The target was the DUF4031 domain-containing protein from Cellulosimicrobium.

Target sequence: MTVLIDPPAWPAHGTLFSHLVSDASLAELHAFAASIGVSPRAFDLDHYDVAAERYDVAVAAGAVPVGGRELARRLGASGLRVPG

Starting antibody Fv, with heavy (HC) and light (LC) chains each numbered sequentially: VH: DVQLQESGPSLVKPSQTLSLTCSVTGDFNPYDDYSWIRKFPGNRLEYMGYVYLKGKTGYNPSLKSRISITRDTSKNQYYLDLNSVTTEDTATYYCANDNDYYWGQGTLVTVSA VL: DIVLTQSPATLSVTPGNSVSLSCRASQSVDYLLHWYQQKSHESPRLLIKAVSLRASGIPSRFSGSGSGTDFTLSINSVETEDFGMYFCQQAVSDPWTFGGGTKLEIK

Predicted structure:
Amino acid sequence: MTVLIDPPAWPAHGTLFSHLVSDASLAELHAFAASIGVSPRAFDLDHYDVAAERYDVAVAAGAVPVGGRELARRLGASGLRVPG
Amino acid sequence: DVQLQESGPSLVKPSQTLSLTCSVTGDFNPYDDYSWIRKFPGNRLEYMGYVYLKGKTGYNPSLKSRISITRDTSKNQYYLDLNSVTTEDTATYYCANDNDYYWGQGTLVTVSA
Amino acid sequence: DIVLTQSPATLSVTPGNSVSLSCRASQSVDYLLHWYQQKSHESPRLLIKAVSLRASGIPSRFSGSGSGTDFTLSINSVETEDFGMYFCQQAVSDPWTFGGGTKLEIK
């Protein structure tokens, strides 16, 4: 069970965003996001959008940094990905 | 930590607009979202709506034609306007942070003639 | 709207005993179910977020469990400071909704 995060590279709303996913379950993902103060409003089907200001908190809390390609691969392999 | 404080009138006449301010201190994350929630007599809580990121809003459909939630990021303030109030809008009004779930102390607003 | 039904409406307990409070949802709210405590003349205080994650500073006698539509807040060895109102809240579907509350009072 691993929560993964990619670098804050996606421009939105005047900052950069990362994607936060679980390779195991949405239950793990929701609990992790709640533990680091990421609002349910940031959830989008299979991931959370995390602003750059919370990236270091996520990594300190145990999210594993991976590149965006690896994050997408792990999400796909987990069966949690929602095509879209 | 953040601290939230609601301010505004405690008495509003029917048909007027209820306007409240939520002042936030200690919050340095401009990407947190804030909401307004009210508690009616009898302990029923109602989620009124939110402002997300830098201005995206969502409103409870029961209030959609009457409610407006806005923010001023330079003042770290969040605003509730509720138009055309009736006595059924009498409630304690709270603002809250939806990231870490801090609530303000609440302000009782009575709507009466 | 997702309706959250809390039971019982009132729960009387002697300090030192343990209790469970129920929250049932009209449809699945898996994992985005929160619990609050509200004492007289105070604002709600978050106890449990995301079904089972205790908020910072919340004593370990509070725990949450459940999935799908059925959720429980457990208080082991109730203390006198625990008396008050308890609310569940879902954060899955707009509008977010609250349960009607359970009043925990001294027996």

None of these antibodies was made or assayed; all structures and binding effects are computed predictions.

## Mutant 1

LC L32Y + LC L53N was predicted to be unfavorable for binding relative to the starting design, the first baseline. LC L32 had packed against target H30 and P40. The tyrosine packed against target A34 and P40 and hydrogen-bonded to Y48 and the V38 backbone. LC N53 only grazed target S35, where leucine had covered A34 and S35, and LC K49 lost its hydrogen bond to the target A34 backbone. These losses along the helix may have outweighed the new bonds.

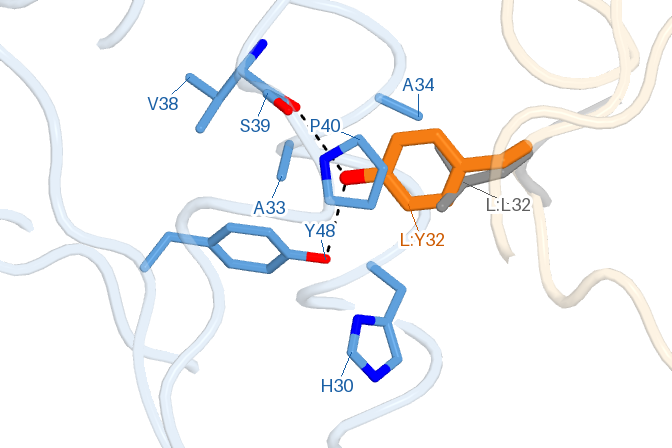
LC L32Y near target H30, A34, V38, P40 and Y48, with the old binder laid onto the new pose (old side chain gray, new orange, target blue). Here and below, any dashes link polar atoms that lie close in one sampled model; only those that persist from model to model count as bonds in the text.

## Mutant 2

With HC N99S + LC D94L, engagement of the target was expected to be severely impaired. In the baseline, HC N99 hydrogen-bonded to the target G37 backbone and LC D94 formed a salt bridge with target R41. Serine has a shorter reach and leucine no charge, but the mutant could not be placed reliably, and neither change could be singled out.

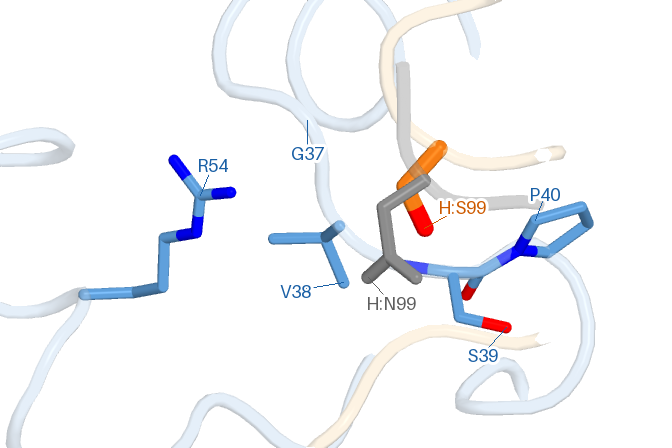
HC N99S with target G37, V38, S39 and P40.

## Mutant 3

When introduced together, HC Y101F + LC Y31S + LC W96Y weakened predicted binding. LC W96 had packed against target P40 and R41, whereas tyrosine hydrogen-bonded to and packed against R41 alone. HC F101 lost the tyrosine's faint contact with P40, and LC A91 also left that proline. LC S31 only brushed target A27, on which tyrosine had rested. Reduced nonpolar cover of P40 was a plausible cause.

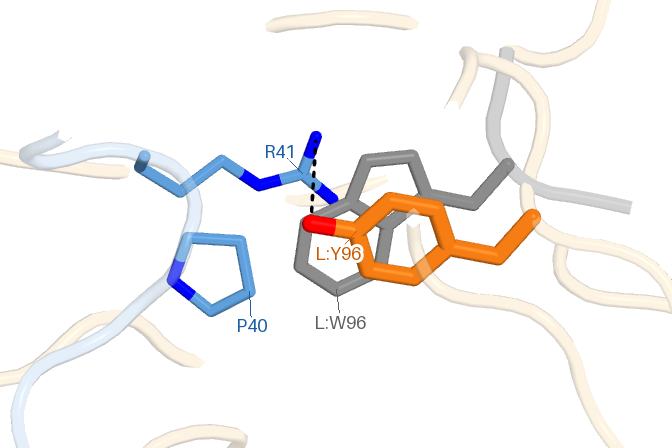
LC W96Y with target P40 and R41.

## Mutant 4

Once HC Y31D + HC K56E was made, modelled recognition of the target improved. HC Y31, in CDR-H1, had hydrogen-bonded to the backbone of target H13 and G14 and packed against H13, T15, A51 and E53. Aspartate packed against A51 and R54 and formed a salt bridge with R54, while HC D100 lost its own. Neighboring HC N29 and P30 came to rest on target R54 and E53, respectively.

HC position 56 made no lasting contact as either residue. A small acid may have fitted better beside the arginine, although the changes were not separated. Both entered the baseline.

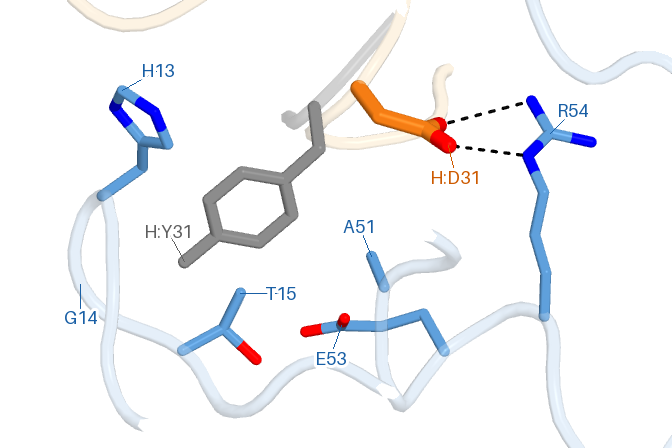
HC Y31D with target H13, G14, A51, E53 and R54.

## Mutant 5

The LC D30H mutant was predicted to bind far worse than the new baseline and had no dependable pose. LC D30, in CDR-L1, had made no stable contact with the target, so the contacts did not explain the result.

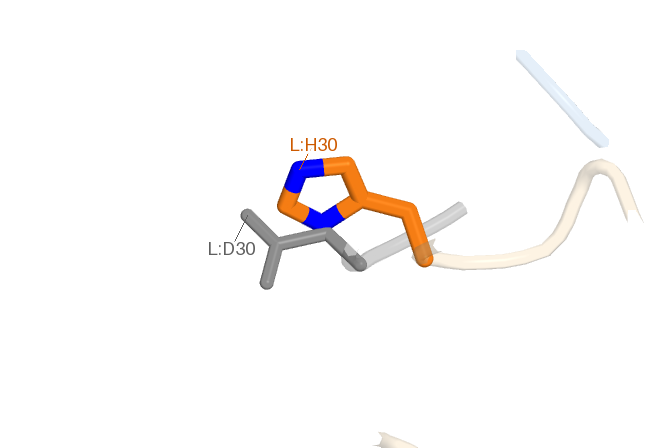
LC D30H, with no target residue near enough to be drawn.

## Mutant 6

HC Y52F + LC D30H + LC D94Q was computed to be strongly unfavorable for binding. HC F52 and LC Q94 only skimmed target R41, where their predecessors had provided packing and a salt bridge, respectively. LC H30 made marginal contact with target H30, and HC D31 lay near the like-charged target E53. Since LC D30H had been damaging alone, it may have accounted for much of the loss.

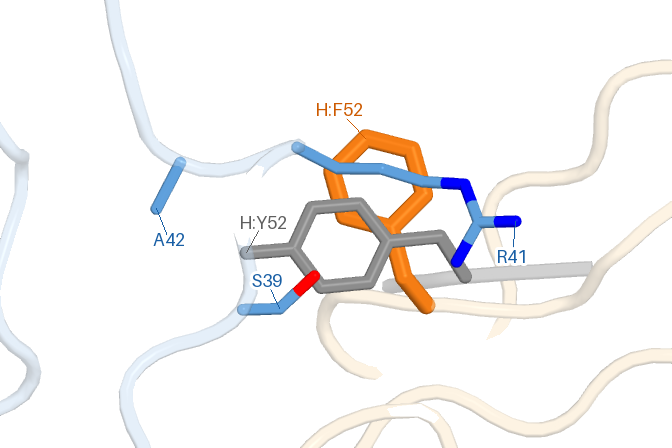
HC Y52F with target S39, R41 and A42.

## Mutant 7

With HC Y50W + HC Y52N, predicted engagement was greatly impaired. Both CDR-H2 tyrosines had packed against target R41. Tryptophan still did, but asparagine made no lasting contact. HC N29 and P30 also left target R54 and E53, and HC D31 again lay near E53. Losing a ring beside the arginine, or crowding from the larger tryptophan, may have shifted the heavy chain.

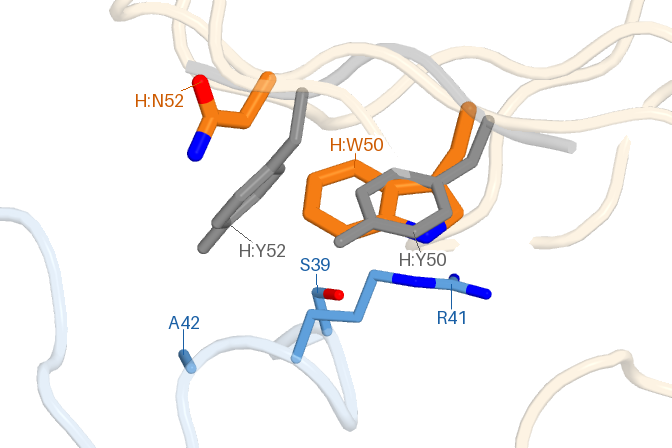
HC Y50W + HC Y52N with target S39, R41 and A42.

## Mutant 8

When introduced alone, HC K54P had essentially no effect on predicted binding. Lysine had packed against target H13, which proline scarcely reached, while LC A91 regained contact with target P40. The long, positive side chain appeared dispensable, and the baseline was retained.

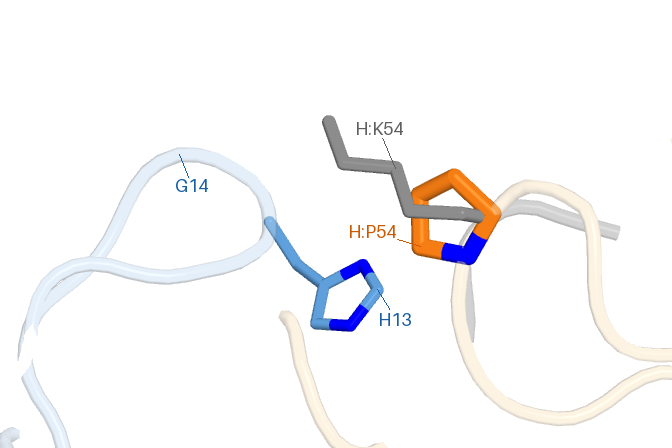
HC K54P with target H13 and G14.

## Mutant 9

When HC Y52F was made by itself, modelled recognition deteriorated. Phenylalanine still packed against target R41, but HC P30, D31 and D33 lost packing against target E53, R54 and S39, respectively, and HC D31 sat near E53. The tyrosine hydroxyl may have helped position the heavy-chain loops, although no hydrogen bond from it to the target was seen.

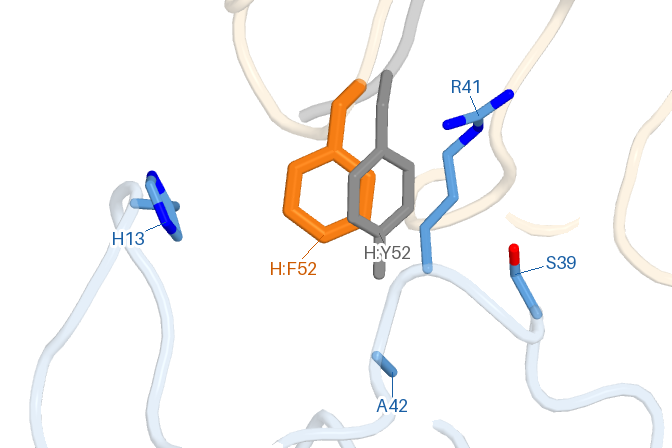
HC Y52F with target H13, S39, R41 and A42.

## Mutant 10

The HC Y52T + HC K54T mutant was expected to bind much worse. HC T54 kept the lysine's packing against target H13, but HC T52 hardly reached target R41. CDR-H1 lost contacts with target A51, E53 and R54. Because position 54 had tolerated proline, removal of the tyrosine was the likelier cause.

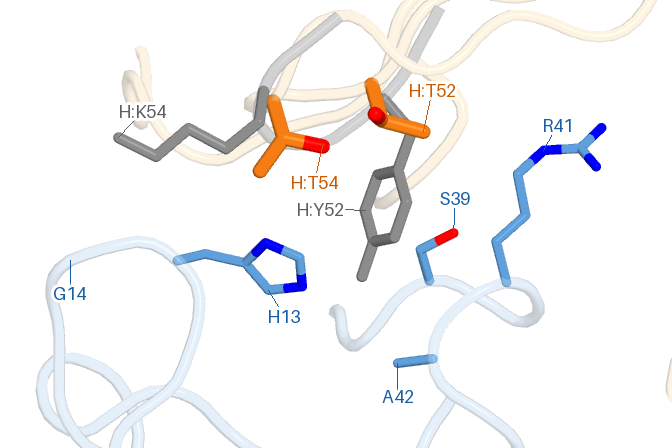
HC Y52T + HC K54T with target H13, S39 and R41.

## Mutant 11

HC K54P + HC Y101F + LC D94Q was predicted to be favorable for binding. HC P54 packed against target H13, as lysine had, and added a backbone hydrogen bond to it. HC F101 packed against target P40, which tyrosine had only grazed, and LC A91 joined it. LC Q94 gave up the salt bridge to target R41, but HC D98 formed one and HC D33 gained packing there.

Better cover of the proline, with the arginine's charge still paired, may have explained the gain. Each change had previously appeared in a neutral or poorer mutant, so none could be credited alone. All three entered the baseline.

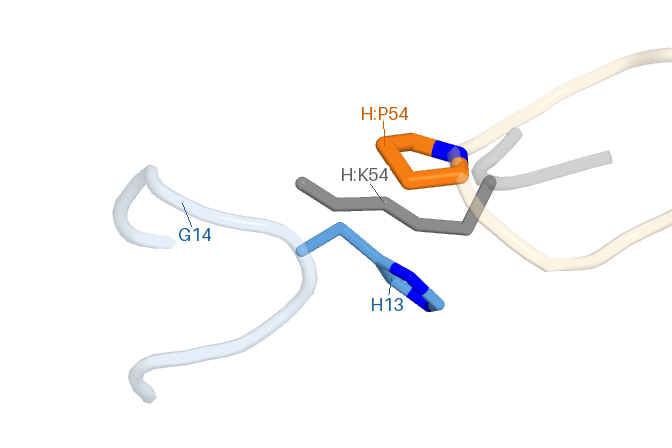
HC K54P with target H13 and G14.

## Mutant 12

With LC Y31S, engagement of the target was expected to be preserved. Serine packed against target A27, as tyrosine had, suggesting that this helix contact did not require an aromatic ring. The change was not carried forward.

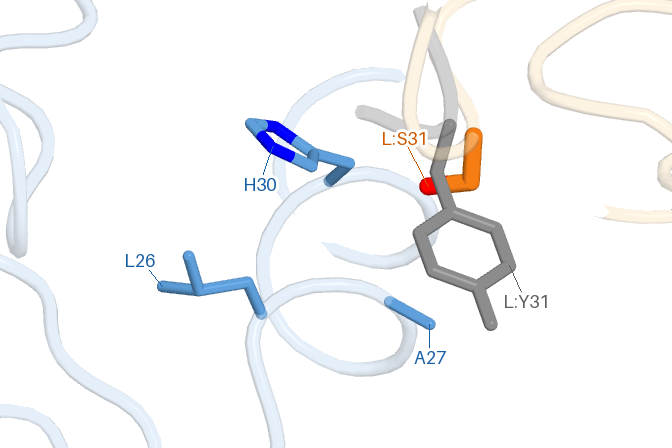
LC Y31S with target L26, A27 and H30.

## Mutant 13

When introduced together, HC N29Y + HC D33S + HC Y50A sharply impaired predicted binding, leaving no reliable pose. HC D33 had hydrogen-bonded to target S39 and formed a salt bridge with R41, and HC Y50 had packed against that arginine. HC N29 had only brushed target R54. Removing both a countercharge and a ring from R41 probably contributed.

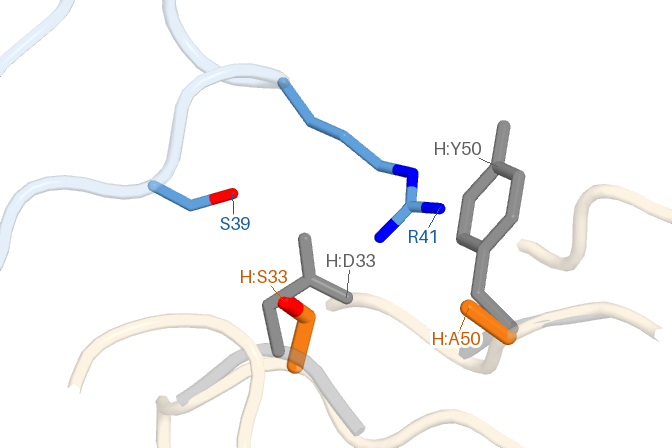
HC D33S + HC Y50A with target S39 and R41, the mutant laid onto the earlier design's pose.

## Mutant 14

After HC Y50F was made, modelled recognition continued largely unaltered. Phenylalanine kept the packing against target R41, and LC L53 gained contact with target A34. Unlike at HC position 52, the ring appeared sufficient without its hydroxyl. The baseline kept tyrosine.

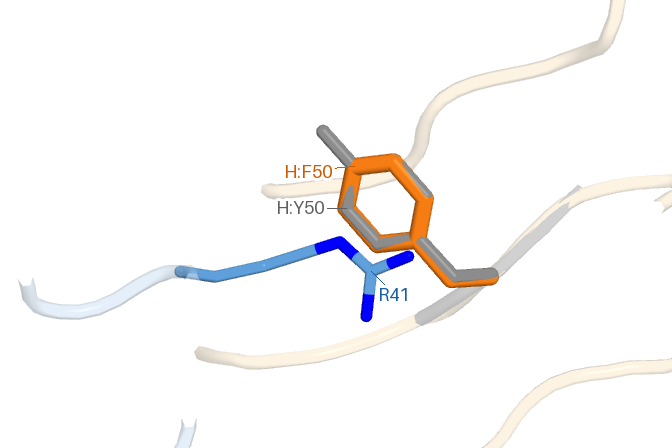
HC Y50F with target R41.

## Mutant 15

The LC A91V mutant was predicted to bind the target better. Both alanine and valine packed against target P40 from CDR-L3, and no other contacts changed. The larger, branched side chain probably filled the space against the nonpolar proline ring more completely. This mutant became the baseline.

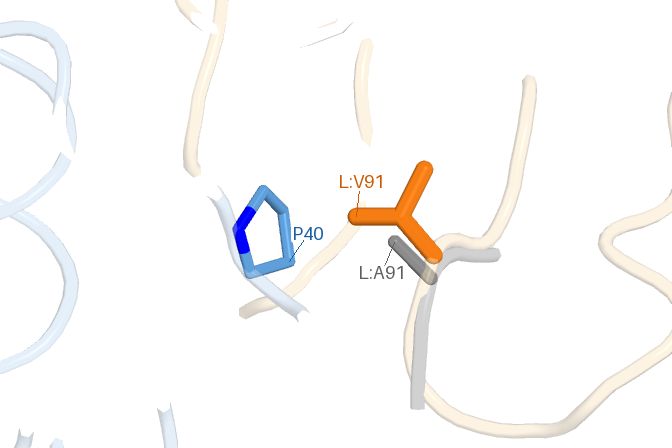
LC A91V with target P40.

## Mutant 16

HC D33Y + HC E56L was computed to be highly unfavorable for binding. Tyrosine packed against target S39 and R41 but lacked the aspartate's hydrogen bond and salt bridge. HC E56 had by then come to pack against target H13, which leucine scarcely reached. HC D31 lost packing against target A51 and R54 and lay near E53. Bulk seemed a poor substitute for the acid's polar contacts, although the change at position 56 may have contributed.

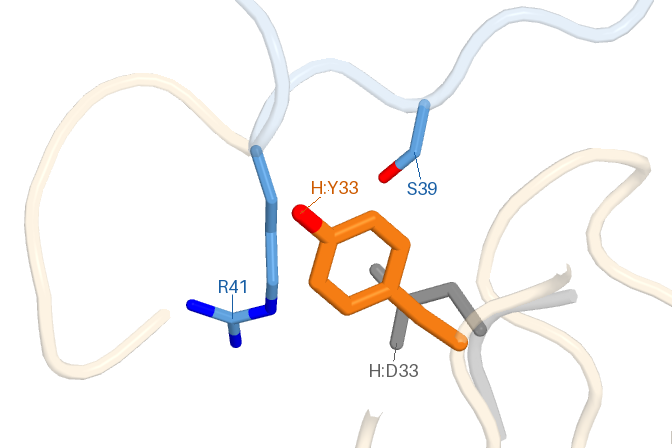
HC D33Y with target S39 and R41.

## Mutant 17

With HC N29Y + LC K49R, predicted engagement was impaired. HC Y29 packed against target R54, where asparagine had made no stable contact. Arginine at LC framework position 49 kept the lysine's packing against target A34 but lost its hydrogen bond to that residue's backbone. LC L53 and HC Y52 also left target S35 and S39, respectively. The bulkier guanidinium may have fitted the helix end less well, but neither change was isolated.

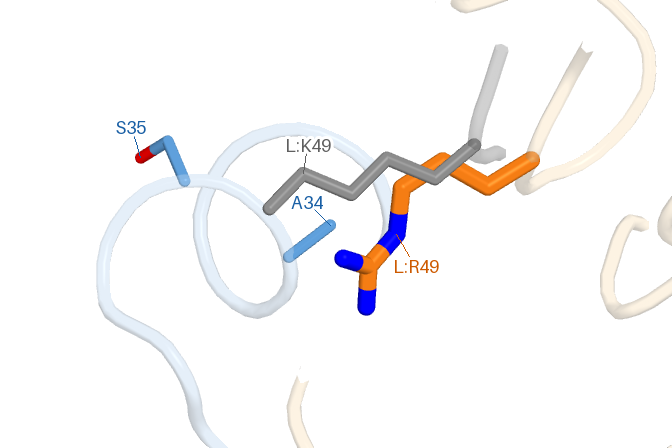
LC K49R with target A34 and S35.

## Final design and target preferences

Mutant 15 was the best design, carrying HC Y31D + HC K54P + HC K56E + HC Y101F + LC A91V + LC D94Q. It had a confidently modelled interface and was predicted to bind far better than the starting Fv.

Final sequences: VH: DVQLQESGPSLVKPSQTLSLTCSVTGDFNPDDDYSWIRKFPGNRLEYMGYVYLPGETGYNPSLKSRISITRDTSKNQYYLDLNSVTTEDTATYYCANDNDFYWGQGTLVTVSA VL: DIVLTQSPATLSVTPGNSVSLSCRASQSVDYLLHWYQQKSHESPRLLIKAVSLRASGIPSRFSGSGSGTDFTLSINSVETEDFGMYFCQQVVSQPWTFGGGTKLEIK

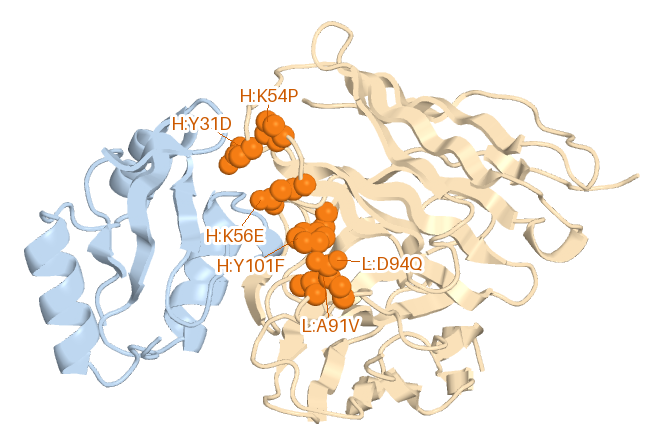
The whole final complex, with the target pale blue, the binder pale orange and the side chains that differ from the start as orange spheres.

The predictions favored an interface centered on target P40 and R41. The proline suited close nonpolar packing from LC V91, LC W96 and HC F101. The arginine suited acids at HC 33 and 98, a hydrogen bond from HC Y47, and rings at HC 50, HC 52 and LC 96. Phenylalanine sufficed at HC 50, whereas HC 52 favored tyrosine over every replacement tried.

Around this center, the favored design paired HC D31 with target R54, placed HC L53, P54 and E56 against target H13, and hydrogen-bonded HC N99 to the target G37 backbone. Along the target helix from A27 to S35, it retained the packing of LC L32 and L53 and the hydrogen bond from LC K49, while LC 31 tolerated serine.

The predictions disfavored histidine at LC 30 and combinations that removed HC D33, uncovered target P40 or broke the hydrogen bond to target A34. Poorer mutants also repeatedly placed HC D31 near target E53, suggesting that this acid was best directed toward R54 and away from the neighboring like charge.